# Tuning a nanobody against a bacterial NUDIX domain-containing protein

The target is a NUDIX domain-containing protein from bacteria, possibly one domain of a longer chain. The binder is a nanobody, a single antibody domain that meets its target mostly through three loops: CDR1, CDR2 and CDR3. Nothing here is measured in a laboratory: the structures are computed, and each effect is called from a structure prediction model's own rating of the interface.

Target sequence: MEKKLIDVYPYRINGKNVEFLILKRSSQKIYANQWRMIGGKVEEGETFWQAALRELKEEISEKPSGFWTVPSVNSFYEHKTDTIHQIPAFAAKIEWTDERIKLDDEHSGYLWVKADQINEYIHWPEQKRLIRLINDILINQQILPEWIIDLK

Starting design: QVQLVESGGGLVQAGGSLRLSCTASGRGASYLDVAWFRQAPGKERDRVSAISSSGGSTWYHDSVKGRFTISRDNAKNTVYLQMNSLKPEDTAVYYCAADYNILSITNDRFRYWGQGTQVTVSS

The two are predicted to dock like this:
């Protein structure tokens, strides 16, 4: 049984624009100096969405003001293991503030970028597709109630 | 299914006060951005005030600044509009409107609307 993984797409609203948070890996870690979305493994006893919330808190120390499941999945075929991977995606609204994001030790920096700037930083086609999907949903005000994860 | 229910309307003398409530029910109600609109007979619907889902951002039309206060209690999924120093020109049907994750709390594009509550200010 392969690892269960999740991706989290933190976003904020800047006037009429949506910006996505990307993190830079520390020079002392695997994949040094690469830009990435938040993500990680699902641990024993967690659901996918619980893992997504945990990774968000661990990596940027933020509680989202909106949290919803993206109605699409990062899917790809890996030929070496003959496996179809399906990685659920979650969108997390971060309130606009002048305060800096507090990163964990695995990351050395961050940027807020618009969807049309994402090609400069993120190279995985499925993550780019999902960022554009989230952007379209947000711009068109089309979040559905059934996607919302209520954190009480 | 998101539902919005307004309450607190009624008849009041000029200079008086009313507090409107908008209670949201349904999945994700605590994530709703909420606005109050009003419509007088023969007039277009006007935005009165708005509040973000967190309560951290508010907006007021110039005609009500200093007289109206918007607030919310997320434990009850309820948004309040405290209306003080009421004037006859405040007479209207007041509607609450909501949506998730709007781009600006002053945006007029809301998918969910209440049925409205009548506010009448007599001279």
């Amino acid at each position: 049984m392969e690892k269960k993984l999740i991706d989290v797409y933190p976003y904020r609203i800047n006037g009429k624009n949506v910006e996505f948070l990307i993190l830079k890996r520390s020079s002392q870690k695997i994949y040094a100096n690469q830009w990435r979305m938040i993500g990680g493994k699902v641990e024993e006893g967690e659901t996918f969405w619980q893992a997504a919330l945990r990774e968000l808190k661990e990596e940027i120390s933020e509680k989202p003001s909106g949290f919803w499941t993206v109605p699409s999945v990062n899917s790809f075929y890996e030929h070496k293991t003959d496996t179809i991977h399906q990685i659920p995606a979650f969108a997390a609204k971060i309130e606009w503030t002048d305060e800096r994001i507090k990163l964990d030790d695995e990351h050395s920096g961050y940027l807020w970028v618009k969807a049309d700037q994402i090609n400069e930083y993120i190279h995985w086609p499925e993550q780019k597709r999902l960022i554009r999907l989230i952007n379209d949903i947000l711009i068109n005000q089309q979040i559905l109630p059934e996607w919302i994860i209520d954190l009480k | 299914q998101v539902q919005l229910v307004e309450s607190g309307g009624g008849l009041v003398q000029a200079g008086g006060s009313l507090r409107l409530s908008c209670t949201a029910s349904g999945r994700g109600a605590s994530y709703l951005d909420v606005a109050w609109f009003r419509q007088a007979p023969g007039k277009e619907r006007d935005r009165v005030s708005a509040i973000s889902s967190s309560g951290g951002s508010t907006w007021y039309h110039d005609s009500v600044k200093g007289r109206f206060t918007i607030s919310r209690d997320n434990a009850k999924n309820t948004v309040y509009l405290q209306m003080n120093s009421l004037k006859p020109e405040d007479t209207a049907v007041y509607y609450c409107a909501a949506d998730y994750n709007i781009l600006s709390i002053t945006n007029d594009r809301f998918r969910y609307w209440g049925q409205g509550t009548q506010v009448t200010v007599s001279s």

Residues are numbered sequentially along each chain. In the modelled starting complex, the binder's CDR3 does much of the work. Y100 rests against the target's I143, P145 and I148, while N101 sits among Y11, I13, K93, L138 and I143 and hydrogen-bonds to Y11. N107 and R109 both hydrogen-bond to the target's Q141, and R111 reaches the backbone of I143. From CDR1, Y31 lies over S65, G66 and I148, and R27 and S30 add hydrogen bonds nearby. CDR2 contributes little beyond S54, which leans on E95.

Each mutant below is built on the running best, meaning the most favored design so far. Try to guess each answer before reading it.

## 1. S53N, G56R and S57N

Q: Three substitutions fall together in CDR2. S53 only brushes the target's S65, while G56 and S57 have no lasting contact with the target. Would the binder bind better or worse after S53N, G56R and S57N?

A: Better, by prediction, and all three are carried forward. N53 now hydrogen-bonds through its side chain to the backbone of the target's S65 and to K93. R56 grazes E95 and W96, and N57 grazes E95. A likely reason is that longer polar side chains can reach a polar, charged patch that small residues leave alone, though the three are not separated.

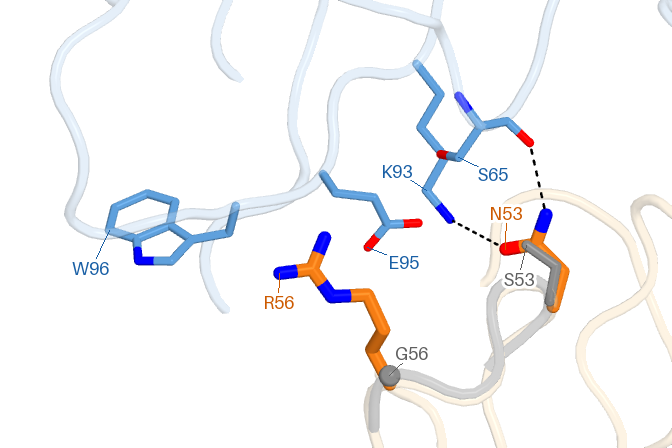
Close-up of S53N and G56R, with the old side chains in gray, the new ones in orange and the target's S65, K93, E95 and W96 in blue. Here and below, any dashes link polar atoms that lie close in one sampled model; only those that persist from model to model count as bonds in the text.

## 2. Y31I and Y100N

Q: Two tyrosines change at once. In CDR1, Y31 lies against the target's S65, G66 and I148 and hydrogen-bonds to the backbone of I149. In CDR3, Y100 rests on I143, P145 and I148. How do Y31I and Y100N alter the way the binder recognises the target?

A: Recognition is predicted to worsen greatly, so the running best stays as it was. The model settles on no reliable placement for this mutant, so there are no new contacts to read. Both substitutions remove an aromatic ring from a largely greasy patch, which may be the cause, but the pair cannot be split.

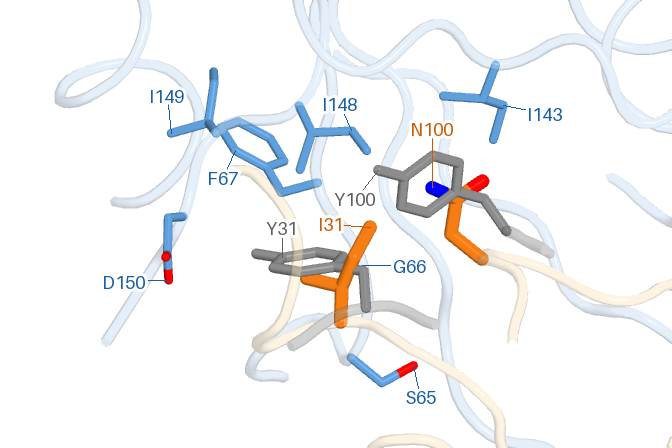
Close-up of Y31I and Y100N, with the target's S65, G66, F67, I143, I148, I149 and D150.

## 3. G28N and N107Y

Q: In CDR1, G28 just grazes the target's I148. In CDR3, N107 hydrogen-bonds to Q141. Would the variant with G28N and N107Y be preferred over the running best for engaging the target?

A: No, the running best is expected to bind better, and it is kept. N28 does gain contacts, hydrogen-bonding to the backbone of the target's P145 and resting on I148. The binder's D33 also forms a salt bridge with K93. Y107, however, has no lasting contact with the target. Losing the polar link to Q141 may outweigh the gains, but this mutant does not test either substitution alone.

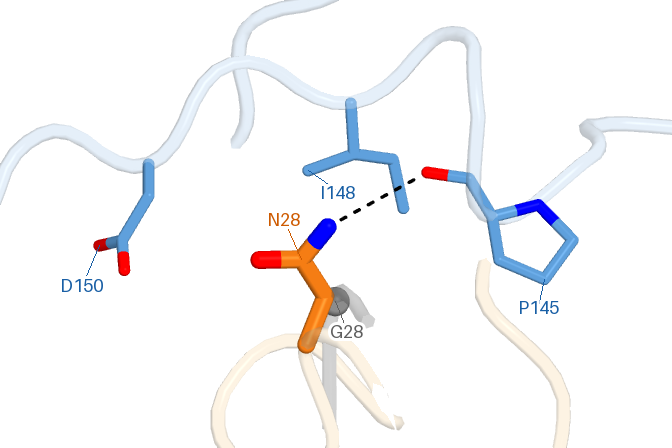
Close-up of G28N, with the target's P145, I148 and D150.

## 4. R56K and R111W

Q: R56, in CDR2, lightly touches the target's E95 and W96. R111, in CDR3, hydrogen-bonds to the backbone of Q141 and I143 and lies along Q142. Would the binder bind better or worse after R56K and R111W?

A: Much worse, according to the prediction, and neither substitution is kept. Again the model finds no dependable placement, so the new contacts are unknown. R56K keeps the positive charge, whereas R111W swaps a charged, hydrogen-bonding side chain for a bulky aromatic one. That makes R111W the likelier culprit, though this is only an inference.

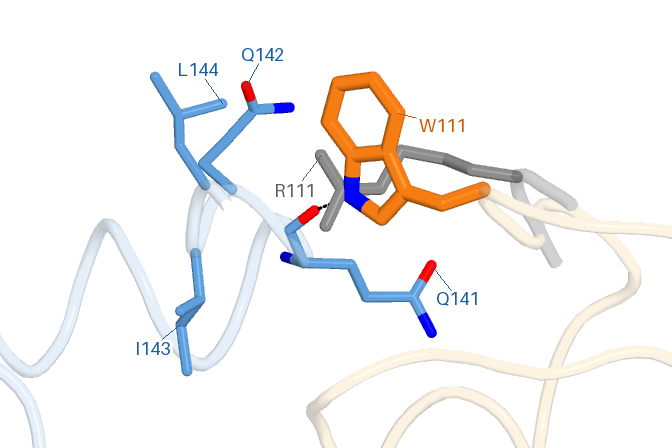
Close-up of R111W, with the target's Q141, Q142, I143 and L144.

## 5. G28L and S54L

Q: G28 still only skims the target's I148. S54, in CDR2, hydrogen-bonds to E95 and rests against it. How do G28L and S54L alter the way the binder recognises the target?

A: Recognition improves in the prediction, and both leucines join the running best. L28 now lies against the target's P145, I148 and D150. L54 touches S65 and E95, and its backbone hydrogen-bonds to E95. Y31 also gains a hydrogen bond to D150, while R27 gives up its contacts with P145 and E146. Greasy contact between L28 and the P145 and I148 pair is a plausible source of the gain, but the two substitutions arrive together.

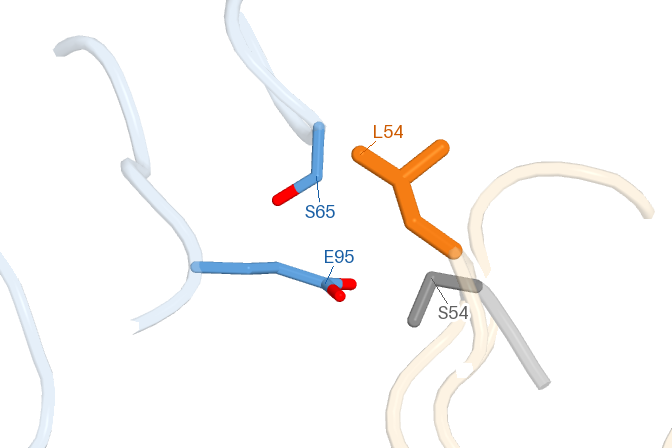
Close-up of S54L, with the target's S65 and E95.

## 6. S52H, L54H and R109L

Q: In CDR2, S52 hydrogen-bonds to the target's E95, and L54 rests on S65 and E95 with a backbone hydrogen bond to E95. In CDR3, R109 uses its backbone to hydrogen-bond to Q141. Would the variant with S52H, L54H and R109L be preferred over the running best for engaging the target?

A: No, the running best is predicted to bind far better, and it stands. Much of the contact pattern survives: H52 still hydrogen-bonds to E95, H54 still rests on S65 and E95, and L109 keeps its backbone bond to Q141. What goes is L54's backbone hydrogen bond to E95, along with N53's. These losses look modest beside so large a drop, and the contacts do not explain its size.

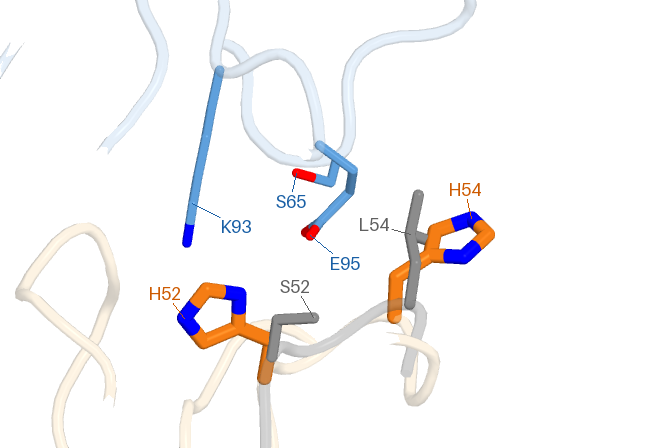
Close-up of L54H and S52H, with the target's S65, K93 and E95.

## 7. N57S and R109K

Q: N57, in CDR2, lies against the target's W96 and hydrogen-bonds to its backbone. R109 again meets Q141 through its backbone. Would the binder bind better or worse after N57S and R109K?

A: Neither; binding is expected to be similar, and the running best does not change. S57 merely brushes E95 and W96, and K109 keeps the backbone hydrogen bond to Q141. R109K also preserves the positive charge, which may be why it is tolerated. The lost contact at W96 seems to cost little.

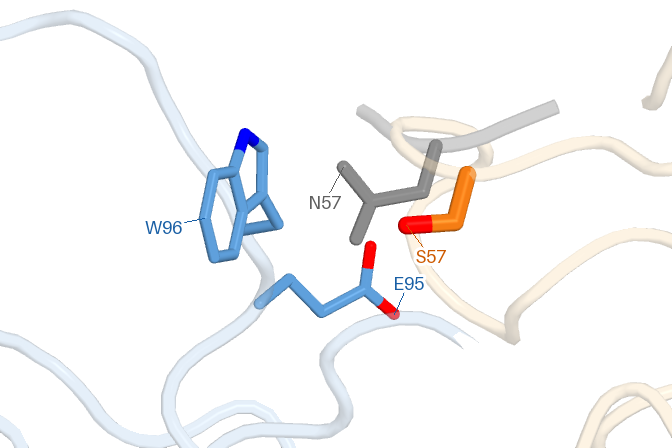
Close-up of N57S, with the target's E95 and W96.

## 8. L28S, Y31V and D33V

Q: Three CDR1 residues change. L28 lies against the target's P145, I148 and D150. Y31 rests on D150 and hydrogen-bonds to it and to the backbone of L151. D33 forms a salt bridge with K93, although it also sits near the like-charged E95. How do L28S, Y31V and D33V alter the way the binder recognises the target?

A: Recognition worsens greatly in the prediction, and none of the three is retained. S28 scarcely meets D150, V31 still touches D150 but cannot hydrogen-bond through its side chain, and V33 has no lasting contact. The likely reason is the combined loss of greasy contact, hydrogen bonds and a salt bridge; the share of each is unknown.

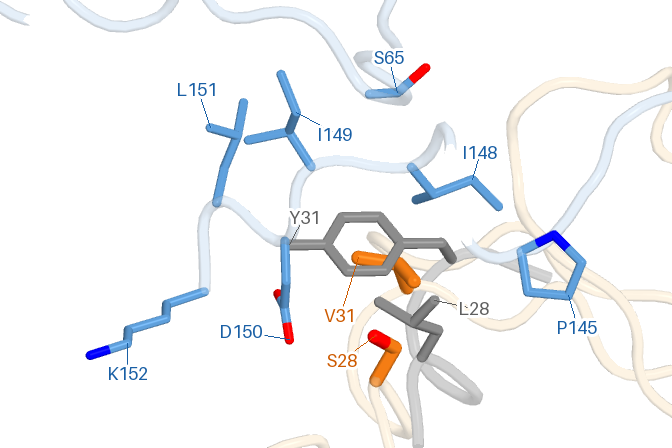
Close-up of Y31V and L28S, with the target's S65, P145, I148, I149, D150, L151 and K152.

## 9. I105E

Q: A single substitution in CDR3. I105 rests on the target's I139 and Q141. Would the I105E variant be preferred over the running best for engaging the target?

A: Yes, it is predicted to bind better, and E105 is carried forward. The new side chain lies against the target's K16 instead. Opposite charges attract, which probably favors glutamate here. In CDR1, S30 and Y31 also pick up contacts with K152.

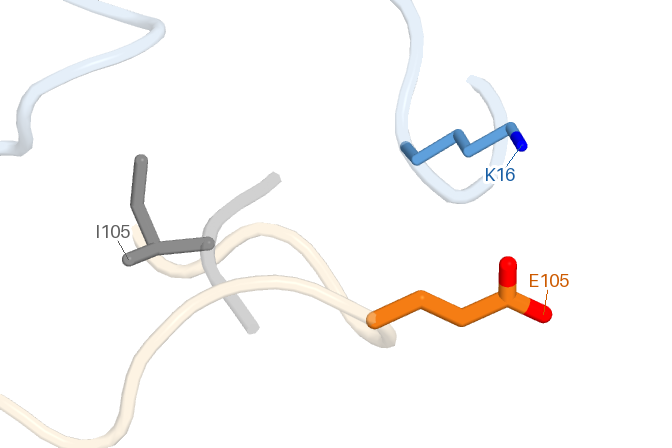
Close-up of I105E, with the old binder laid onto the new pose and the target's K16 shown.

## 10. L28V

Q: Another single substitution, this time in CDR1. L28 touches the target's P145, I148 and D150. Would the binder bind better or worse after L28V?

A: Worse, apparently, in the model's judgment, so leucine stays. V28 still rests on P145 and I148 but no longer meets D150, and S30 loses its contacts with K152. Valine is as greasy as leucine in kind but shorter, so reach is the likely difference.

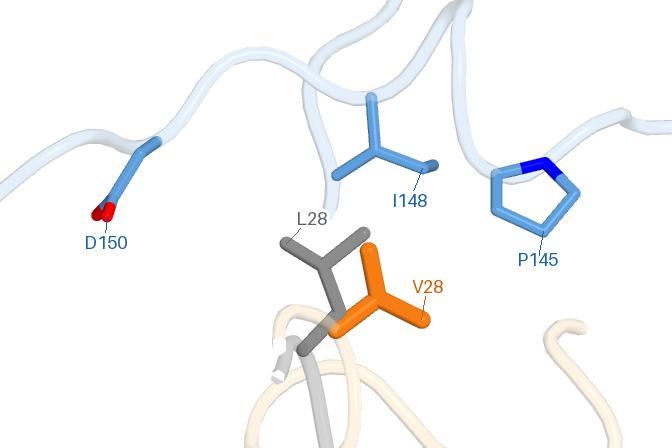
Close-up of L28V, with the target's P145, I148 and D150.

## 11. L54S

Q: L54, in CDR2, rests on the target's S65 and E95 and hydrogen-bonds to E95 through its backbone. How does L54S alter the way the binder recognises the target?

A: Recognition is predicted to be essentially unchanged, and the running best keeps L54. S54 gives up the contact with S65 but hydrogen-bonds to E95. One kind of contact seems to replace another, which suggests that this position does not need a greasy side chain.

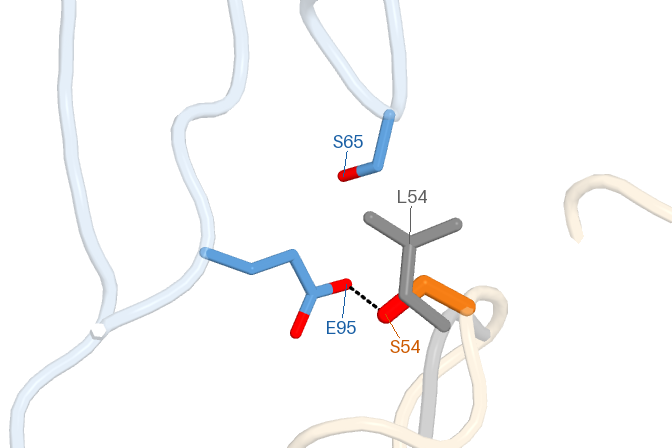
Close-up of L54S, with the target's S65 and E95.

## 12. L28T and I102G

Q: L28 keeps its place against the target's P145, I148 and D150. In CDR3, I102 only skims I13 and Q141. Would the variant with L28T and I102G be preferred over the running best for engaging the target?

A: No, the running best is expected to bind better and remains in place. T28 hardly meets P145, and G102 has no lasting contact. Since I102 has little to lose, the smaller, more polar side chain at 28 is the more likely cause, though the pair is not separated.

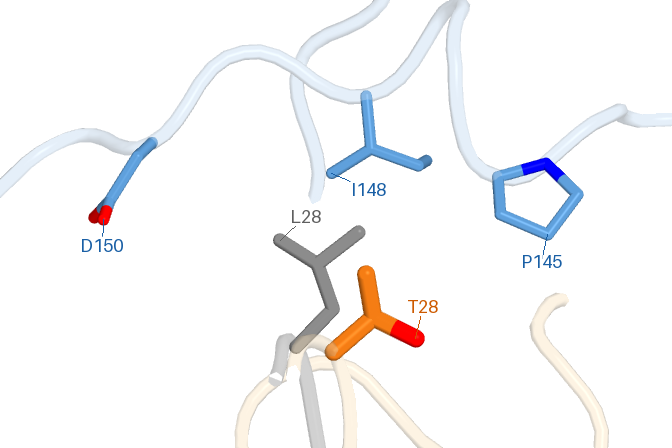
Close-up of L28T, with the target's P145, I148 and D150.

## 13. N101G and E105D

Q: Two CDR3 residues change. In the running best, N101 rests on the target's L138, hydrogen-bonds to that residue's backbone, and uses its own backbone to bond to Q141. E105 lies against K16. Would the binder bind better or worse after N101G and E105D?

A: Neither; the prediction puts them about level, and the running best is kept. G101 only grazes I13, K93 and Q141, and D105 lightly touches K16. Aspartate keeps the negative charge near K16, which may help it pass. The asparagine's hydrogen bonds do not appear to be essential.

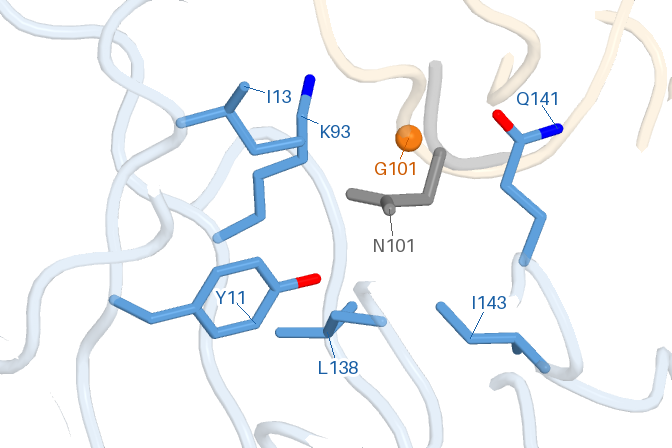
Close-up of N101G, with the target's Y11, I13, K93, L138, Q141 and I143.

## 14. N101F and S104L

Q: N101 has the same contacts with L138 and Q141 as before. Its CDR3 neighbor S104 forms a backbone-to-backbone hydrogen bond with the target's G15. How do N101F and S104L alter the way the binder recognises the target?

A: Recognition improves, by prediction, and both substitutions enter the running best. F101 now lies among the target's G66, W68, K93, I143 and I148, while L104 has no lasting contact. A large aromatic side chain suits a patch containing tryptophan and isoleucines, so F101 is the likelier source of the gain, though S104L is never tested alone.

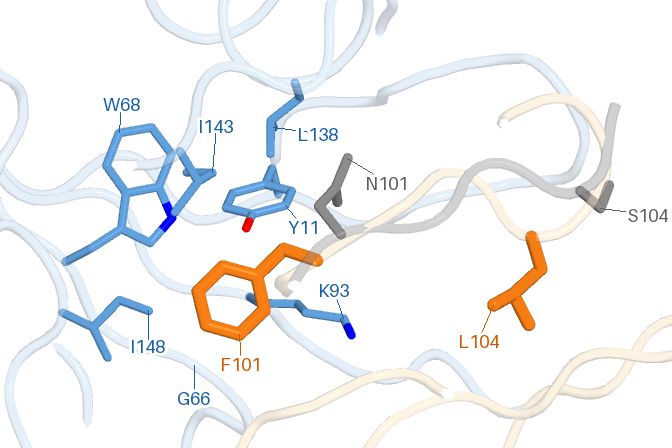
Close-up of N101F and S104L, with the target's Y11, G66, W68, K93, L138, I143 and I148.

## 15. L54Q and Y100I

Q: L54 rests on the target's S65 and E95, with its backbone bonded to E95. Y100, in CDR3, lies against P145 and I148. Would the variant with L54Q and Y100I be preferred over the running best for engaging the target?

A: No, the running best is predicted to bind better. Q54 keeps the same contacts as L54. I100 touches I143 and I148 but loses P145, and nearby contacts from L28 and Y31 to D150 also disappear. Losing the aromatic ring at 100 is the likelier cause, but the two substitutions are not separated.

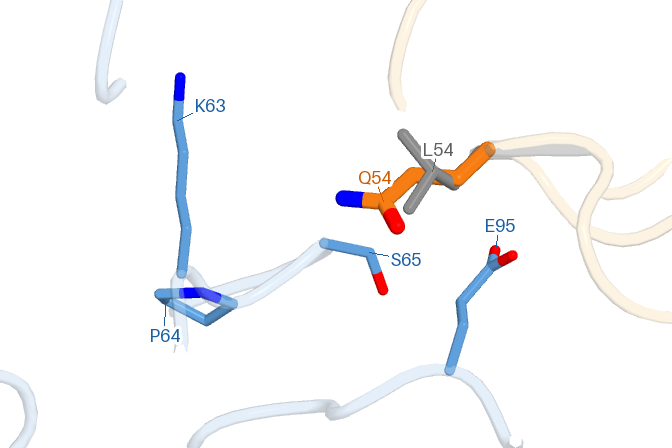
Close-up of L54Q, with the target's K63, P64, S65 and E95.

## The overall best

The design left standing is the mutant from the fourteenth round. It carries S53N, G56R, S57N, G28L, S54L, I105E, N101F and S104L, and it is predicted to bind far better than the starting design.

Final design: QVQLVESGGGLVQAGGSLRLSCTASGRLASYLDVAWFRQAPGKERDRVSAISNLGRNTWYHDSVKGRFTISRDNAKNTVYLQMNSLKPEDTAVYYCAADYFILLETNDRFRYWGQGTQVTVSS

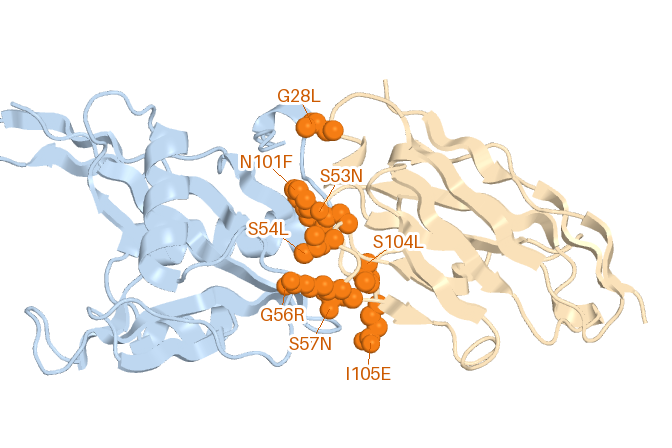
The whole final complex, with the target in pale blue, the binder in pale orange and the side chains that differ from the start as orange spheres.

## What this target wants from a binder

The predictions favor a greasy, aromatic center with polar and charged contacts around it. At 28, leucine suits the target's P145 and I148. Valine alone is worse, and asparagine, serine and threonine all appear in mutants that lose ground. At 101, phenylalanine fits beside W68, I143 and I148, with the caveat that it arrives with S104L. Tyrosines at 31 and 100 look worth keeping, since every mutant that replaces either one does worse, always alongside other changes.

Around that center, charge and hydrogen bonding matter. An acid at 105 suits K16, and D33 pairs with K93. N53 hydrogen-bonds to K93 and to the backbone of S65. N107 and R111 hold the stretch from Q141 to I143, and the mutants that alter them do worse, again in company. Position 109 meets Q141 through its backbone and appears to accept lysine. Position 54 is forgiving, at least toward serine.

The predictions advise against shortening or polarizing residue 28, stripping the aromatic rings from 31 and 100, or giving up D33 and R111 without a replacement for their contacts.